# Mutations in a minibinder against a YdaS family protein

The target was a YdaS family helix-turn-helix protein from Arsenophonus, and the sequence used may represent one domain of it.

Target sequence: MERQTKEKIMSRYTQAEIANYFGCKQQSVAQWLSRSIPSQRVIPLCEMLKWNITPHELRPDIYPNPTDGIPADKQNTI

Its site had two main patches. One comprised Pro38 and the helical residues Ser39 and Gln40. The other was a loop where hydrophobic Ile62, Tyr63 and Pro64 lay among polar Arg59, Asp61, Asn65 and Asp68.

Starting design: SLSPEERKDLEEERDDLKAEIESLSGIIIWLRDKYPGDPKGEEGIKKNRKEFIENKERLAVVLDMLA

Co-folded model of the target and the binder:
């Protein structure tokens, strides 16, 4: 995961808080932050962060355009 | 034999793998349809197919352990 993206996530929540939100082990969250987040977790993590991070920022290989995966009602929040 | 805790951990992994496999399948279809012939779409499909295969292989192992 890109350093800038990791910093955005960690500015809001600890790994333990993220793990609690997903009902998973903190070790799993540590792996996501050091490597990559699983595809099924991308949208829920964006929702947790209230779309302050995008699917493109988390997985640009899955979401090639900056607006890919963002709900239409969130894309107009300029 | 599996302890109750070990069985629970494997059942959670099984369900997580099934969900990830379904997610990867949808993503591959979505990339193909949205980015036909685009190199970024082709790269994404290749990576997600690799992950799909890896998850299916792990799922087979987990199912065998639960059998």
């Amino acid at each position: 995961m890109e350093r800038q993206t990791k910093e955005k996530i960690m500015s809001r929540y600890t790994q333990a808080e993220i793990a609690n939100y997903f009902g998973c082990k903190q070790q799993s969250v540590a792996q996501w932050l050091s490597r990559s987040i699983p595809s099924q977790r991308v949208i829920p993590l964006c929702e947790m962060l209230k779309w302050n991070i995008t699917p493109h920022e988390l997985r640009p290989d899955i979401y090639p355009n900056p607006t890919d995966g963002i709900p239409a009602d969130k894309q107009n929040t300029i | 034999s599996l302890s109750p805790e070990e069985r629970k951990d494997l059942e959670e992994e099984r369900d997580d793998l099934k969900a990830e496999i379904e997610s990867l399948s949808g993503i591959i279809i979505w990339l193909r349809d949205k980015y036909p012939g685009d190199p970024k779409g082709e790269e994404g499909i290749k990576k997600n197919r690799k992950e799909f295969i890896e998850n299916k292989e792990r799922l087979a192992v987990v199912l065998d352990m639960l059998a």

This 67-residue minibinder reached both patches with helix 1, while helix 2 and the connecting loop met the second. Structures and binding outcomes alike were in silico predictions from a model of the interface, not measurements.

## Step 1: E20Q, E51L, F52Y

E20Q, E51L and F52Y together scored above the start, giving the new working design. On binder helix 2, Glu51 had formed a salt bridge with target Arg59 but also sat near the like charge of Asp61. Leu51 instead packed against target Ile62, plausibly a better use of the position. On helix 1, Gln20 gave up glutamate's side-chain hydrogen bonds to target Ser39 and Gln40, stayed against Pro38 and made a backbone hydrogen bond to Ser39. Neither residue at 52 made lasting contact.

Elsewhere, binder Ala19 gained packing with target Gln40, as did Ser23 and Leu24 with Ser39. The binder lost Asp16's backbone bond to Gln40, Trp30's contact with Tyr63 and Lys34's salt bridge to Asp68.

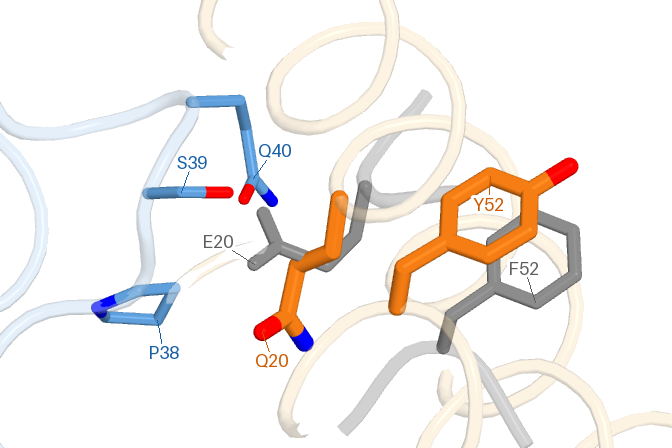
E20Q and F52Y are shown with old side chains in gray, new ones in orange, and target Pro38, Ser39 and Gln40 in blue. Here and below, any dashes link polar atoms that lie close in one sampled model; a bond that most other predictions lack is treated as absent in the text.

## Step 2: D16E, A19G, L51E

D16E, A19G and L51E were predicted to weaken binding greatly. Binder Asp16 had hydrogen-bonded to target Gln40, Ala19 had rested against it, and Leu51 had covered Ile62. The variant could not be placed reliably. Returning an acid to the neighbourhood of target Asp61 may have contributed.

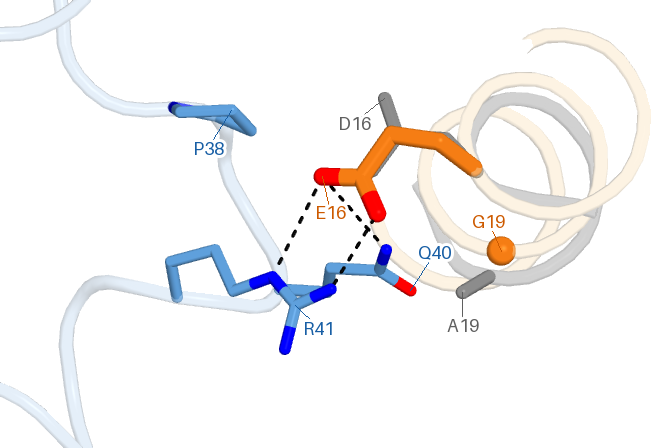
D16E and A19G are shown with target Pro38, Gln40 and Arg41.

## Step 3: D9A, A19V, Y35F

With D9A, A19V and Y35F, the binder scored far below the working design. No dependable complex emerged. Alanine could not keep Asp9's salt bridge to target Lys25, and phenylalanine lacked the hydroxyl with which Tyr35, in the binder's loop, presumably bonded to target Asn65 and Asp68. Valine also added bulk beside target Gln40.

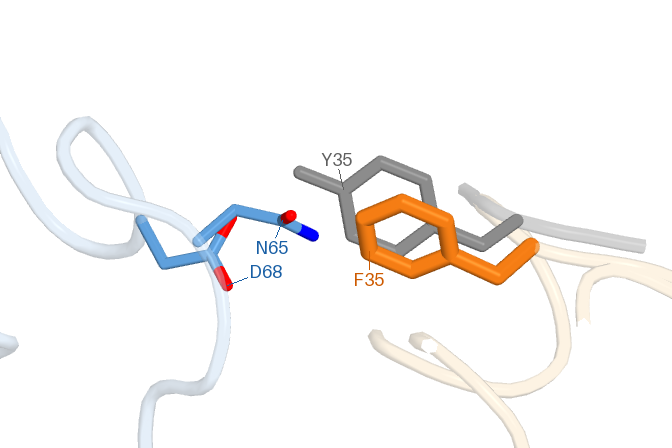
Y35F is laid onto the earlier design's pose, beside target Asn65 and Asp68.

## Step 4: A19G, Q20E, L24I

A large loss of binding was predicted for A19G, Q20E and L24I. Binder Gly19 only grazed target Gln40, and Ile24 hardly reached Ser39, whereas Leu24 had packed against both Ser39 and Ile62. Binder Asp16 exchanged its side-chain bond to Gln40 for a backbone one. Glu20 recovered hydrogen bonds to target Ser39 and Gln40, which suggests that extra polar bonds did not make up for looser packing.

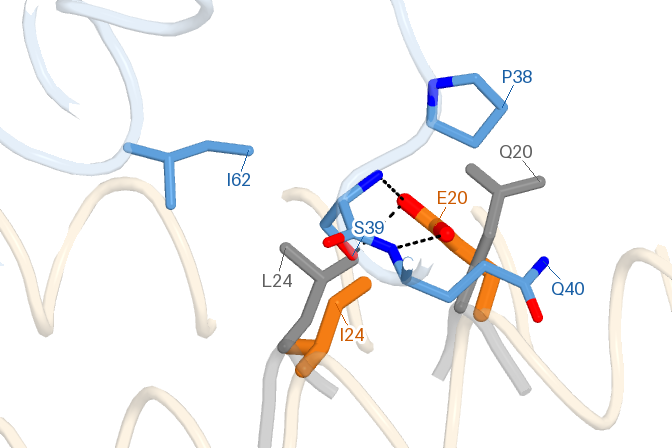
Q20E and L24I appear with target Pro38, Ser39, Gln40 and Ile62.

## Step 5: L31P, L51Y

The pair L31P and L51Y scored far below the working design. Binder Leu31 and Leu51 had lain against target Pro64 and Ile62 respectively, and the variant's placement was uncertain. Proline lacks the backbone NH that a helix uses and may have distorted helix 1, while tyrosine may have been too large at 51.

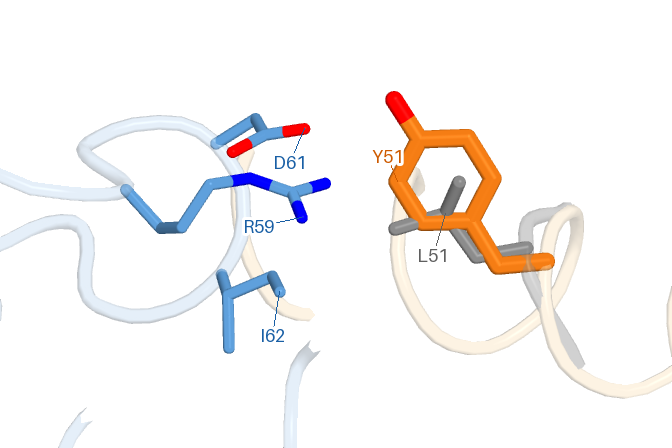
L51Y is overlaid on the earlier pose, with target Arg59, Asp61 and Ile62.

## Step 6: A19Q, Y35R

A19Q with Y35R scored about level with the working design and was not kept. Binder Gln19 packed against target Gln40 as alanine had. Arg35 traded tyrosine's packing and hydrogen bonds at target Asn65 and Asp68 for a hydrogen bond to Thr67 and a salt bridge with Asp68. Binder Ser23 also gained a bond to the Ser39 backbone, and Lys40 a contact with Asn65. Gains and losses apparently balanced.

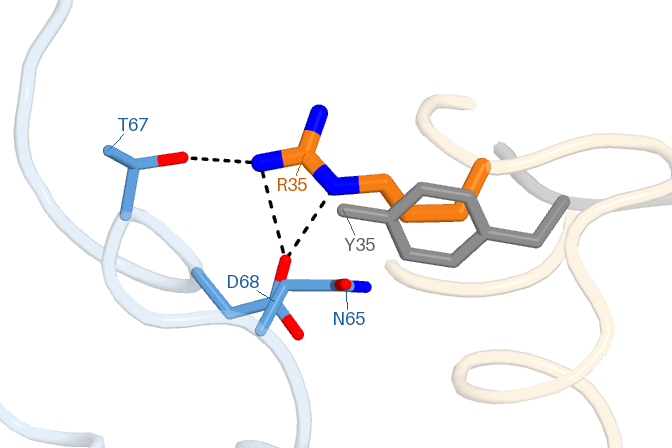
Y35R is shown beside target Asn65, Thr67 and Asp68.

## Step 7: S23T, K40R

S23T and K40R were predicted to strengthen binding, and both entered the working design. Binder Thr23 still packed against target Ser39 and Gln40 but lacked serine's hydrogen bond to Ser39. On helix 2, Lys40 had packed against target Pro64 and bonded to its backbone, whereas Arg40 made a backbone hydrogen bond to Asn65. These contacts did not clearly explain the gain.

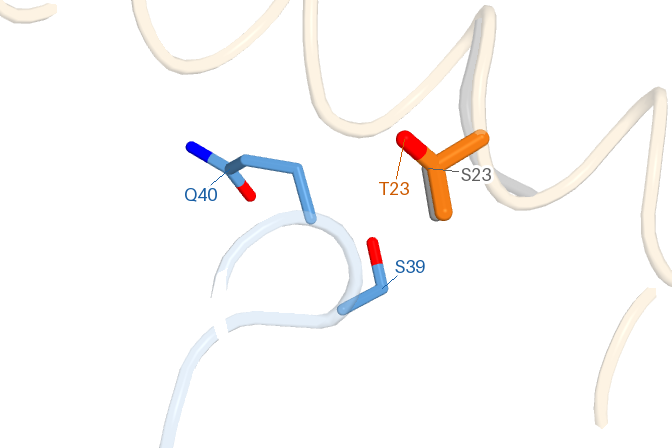
S23T is shown with target Ser39 and Gln40.

## Step 8: A19D, R40Y, L51A

The variant carrying A19D, R40Y and L51A scored far below the updated working design. The replaced residues had contacted target Gln40, Asn65 and Ile62 respectively, and no trustworthy arrangement was found for their successors. Alanine was probably too short to cover Ile62, although the other mutations may have mattered as much.

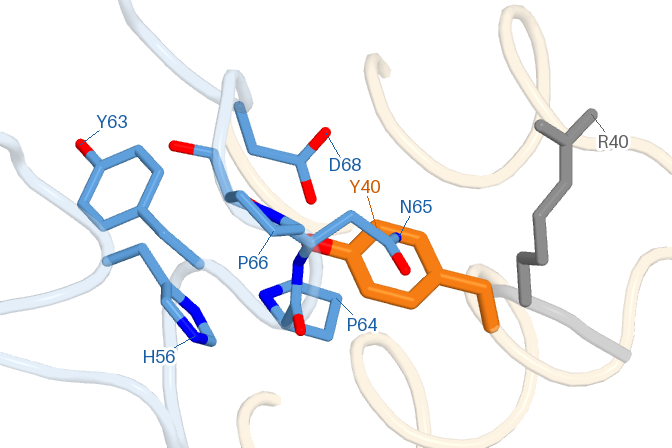
R40Y is laid onto the earlier pose, with target residues including Tyr63, Pro64, Asn65 and Asp68.

## Step 9: A19L, I27V, R40K

Weaker binding was predicted for A19L, I27V and R40K. Binder Leu19 kept the contact with target Gln40, and Val27, one carbon smaller than isoleucine, still met Ile62 and Tyr63. Lys40 lost the backbone bond to target Asn65 and merely brushed it and Pro64. That loss or thinner packing at 27 could have accounted for the decline.

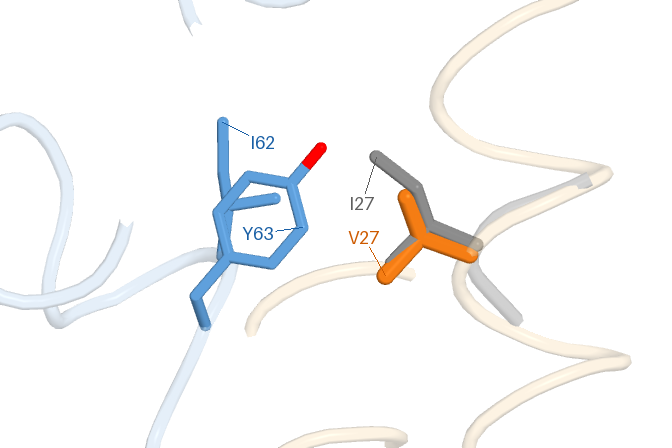
I27V appears beside target Ile62 and Tyr63.

## Step 10: A19Q, Q20H, G44H

A19Q, Q20H and G44H scored far below the working design, leaving the binding mode unresolved. Gln19 had been accommodated in step 6, so the histidines were likelier causes. One replaced binder Gln20 against target Pro38 and Ser39. The other put a ring where Gly44 had skimmed target Asp61 and Pro64, perhaps with little room to spare.

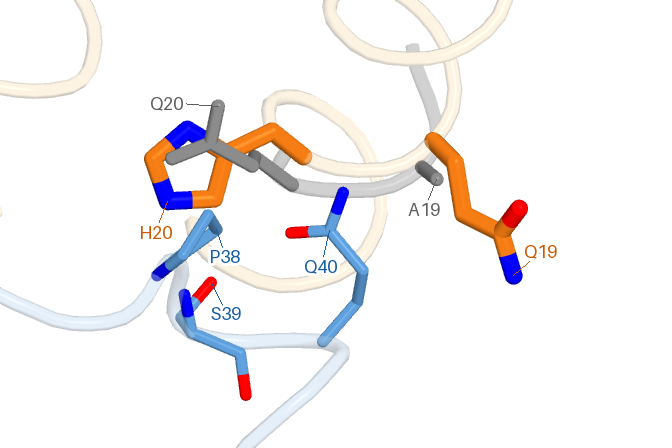
Q20H and A19Q are drawn with target Pro38, Ser39 and Gln40.

## Step 11: Q20E, I27A, L51E

Predicted binding weakened sharply with Q20E, I27A and L51E. The new contacts could not be established. Binder Ile27 and Leu51 had both packed against target Ile62, so shortening one and charging the other probably stripped away much of its hydrophobic cover. Q20E also returned an acid to the position facing target Pro38.

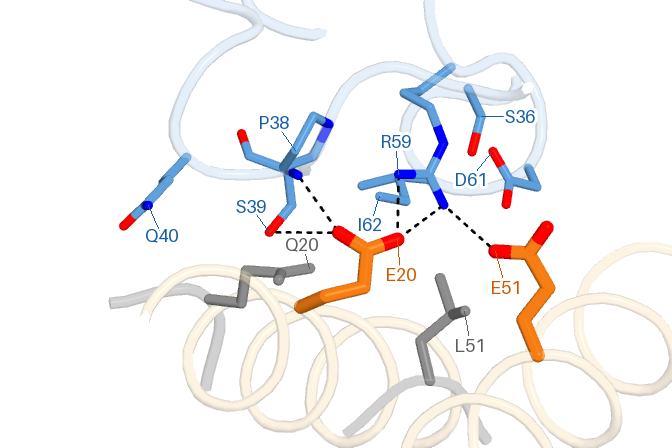
Q20E and L51E are shown with target residues including Pro38, Ser39, Asp61 and Ile62.

## Step 12: A19N, L24N

A19N and L24N put the score far below that of the working design, and the model settled on no reliable complex. Binder Ala19 had touched target Gln40, while Leu24 had spanned both patches through Ser39 and Ile62. Polar asparagine was presumably a poor substitute in that bridging role.

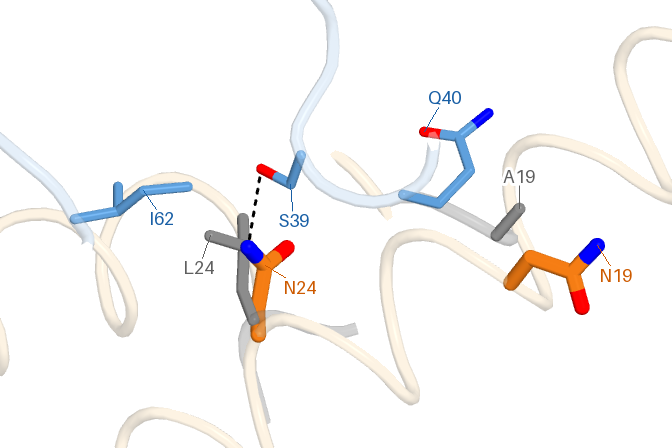
L24N and A19N appear with target Ser39, Gln40 and Ile62.

## Step 13: D16E, R40K, N48R

Together, D16E, R40K and N48R were predicted to weaken binding severely. On binder helix 2, Asn48 had packed against target Ile62 and hydrogen-bonded to its backbone, a close fit that long arginine might not reproduce. The bonds from binder Asp16 to Gln40 and Arg40 to Asn65 were also at stake, but the variant's position was too uncertain to show what survived.

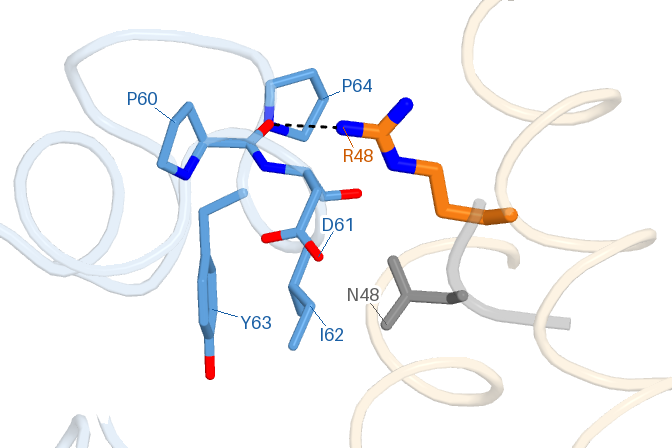
N48R is shown with target Pro60 through Pro64.

## Step 14: D16I, I27M, R40K

The combination of D16I, I27M and R40K scored far below the working design and had no convincing placement. Isoleucine could not supply Asp16's side-chain hydrogen bond to target Gln40, and flexible methionine may have fitted target Ile62 and Tyr63 less snugly than Ile27. Binder Arg40, which had bonded to Asn65, was also gone.

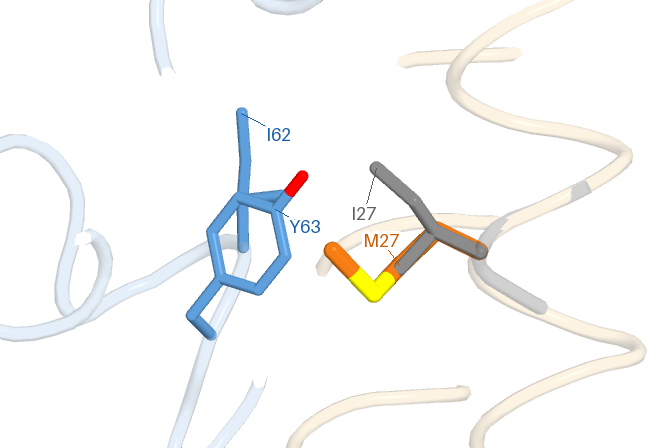
I27M is superimposed on the earlier pose, beside target Ile62 and Tyr63.

## Step 15: Q20S, K47Y, L51D

Much weaker binding was predicted for Q20S, K47Y and L51D. Binder Gln20, Lys47 and Leu51 had rested against target Pro38, Asp61 and Ile62 respectively. No firm geometry was obtained, but removing a positive charge and adding a negative one near Asp61 was probably unfavorable.

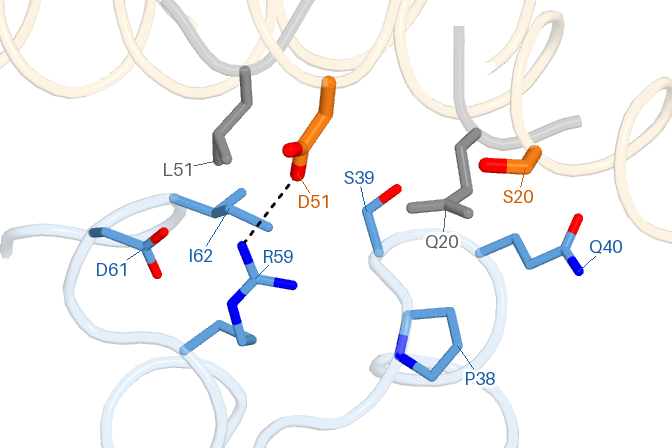
Q20S and L51D are drawn with target residues including Pro38, Ser39, Asp61 and Ile62.

## Step 16: R40S, L51F

R40S plus L51F scored far below the working design. Binder Ser40 lost the backbone bond to target Asn65 and scarcely reached it or Pro64. Phe51 kept the packing against target Ile62 and extended it to Asp61. An aromatic ring beside a carboxylate may have been a poor match, though its effect could not be separated from the loss at 40.

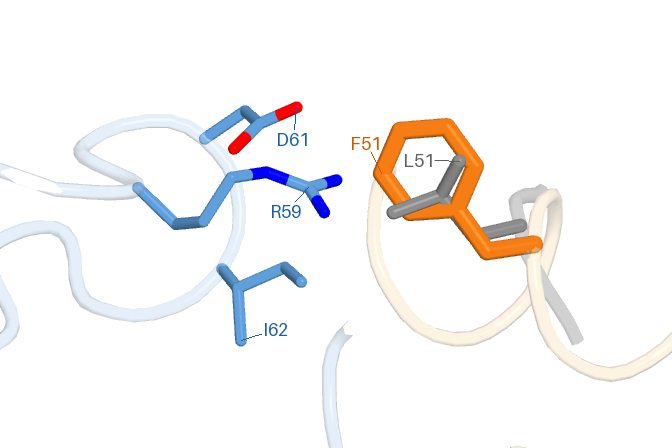
L51F appears with target Arg59, Asp61 and Ile62.

## Step 17: D16L, K47H

D16L and K47H were predicted to weaken binding substantially. Binder Leu16 made only glancing contact with target Gln40, to which aspartate had hydrogen-bonded, although binder Gln20 gained packing there. His47 stayed against target Asp61 and added a hydrogen bond. The lost bond at 16, or replacing charged lysine with mostly neutral histidine, may have outweighed these additions.

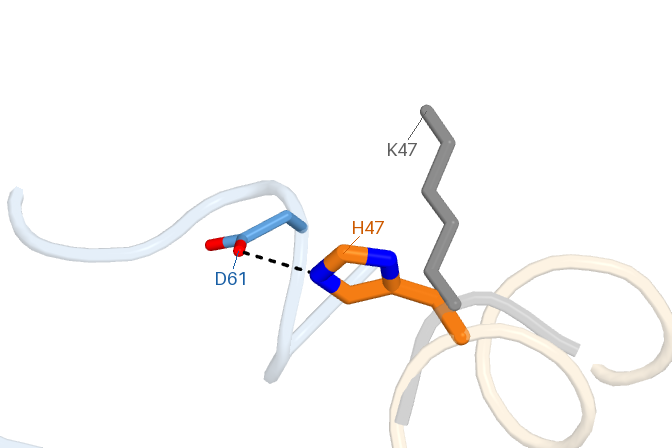
K47H is shown beside target Asp61.

## Step 18: A19G, Q20R, T23S

With A19G, Q20R and T23S, the binder scored above the working design and replaced it. Binder Arg20 kept the contacts with target Pro38 and Ser39 and added a backbone hydrogen bond to Gln40, as did Asp16. Ser23 retained threonine's packing while bonding to target Ser39 and the Gln40 backbone. Gly19 gave up most of its contact with Gln40. The smaller residues may have let helix 1 settle closer, although Gly19 had also appeared in the poorly scoring variants of steps 2 and 4.

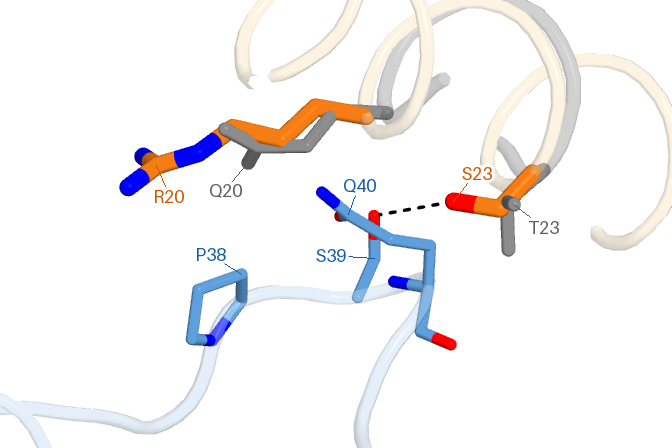
Q20R and T23S are shown with target Pro38, Ser39 and Gln40.

## The final design: A19G, E20R, K40R, E51L, F52Y

Step 18 gave the best design overall, which scored far above the start and had a confidently predicted interface. Position 23 had returned to its original serine.

Final sequence: SLSPEERKDLEEERDDLKGRIESLSGIIIWLRDKYPGDPRGEEGIKKNRKLYIENKERLAVVLDMLA

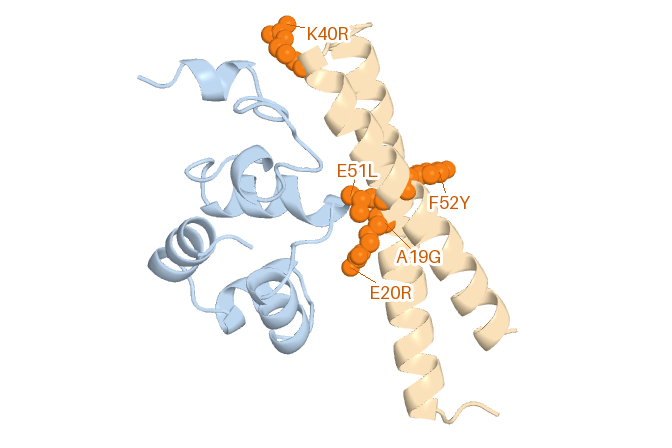
The whole final complex is shown with the target in pale blue, the binder in pale orange and side chains that differ from the start as orange spheres.

## What the predictions favored

The predictions favored medium-sized aliphatic side chains over the target's hydrophobic loop: binder Leu24, Ile27 and Leu51 around Ile62, and Leu31 on Pro64. Polar contacts bordered them, with binder Asn48 bonding to the Ile62 backbone, Arg40 to Asn65, and Tyr35 to Asn65 and Asp68. Arginine at 35 appeared tolerable too. Binder Lys47 lay against target Asp61 and Trp30 against Asp68, while Glu12 formed a salt bridge with Lys25.

At target Pro38, Ser39 and Gln40, the preferred binder had aspartate at 16, arginine or glutamine at 20, and a small hydroxyl-bearing residue at 23. The choice at 19 seemed to depend on its neighbours.

Because mutations always came in groups, each preference was an inference. On that basis, the predictions argued against acids at 20 or 51, aromatic rings or alanine at 51, proline within helix 1, replacing Leu24 or Ile27, and hydrophobic substitutions that removed side-chain hydrogen bonds at 16 or 35.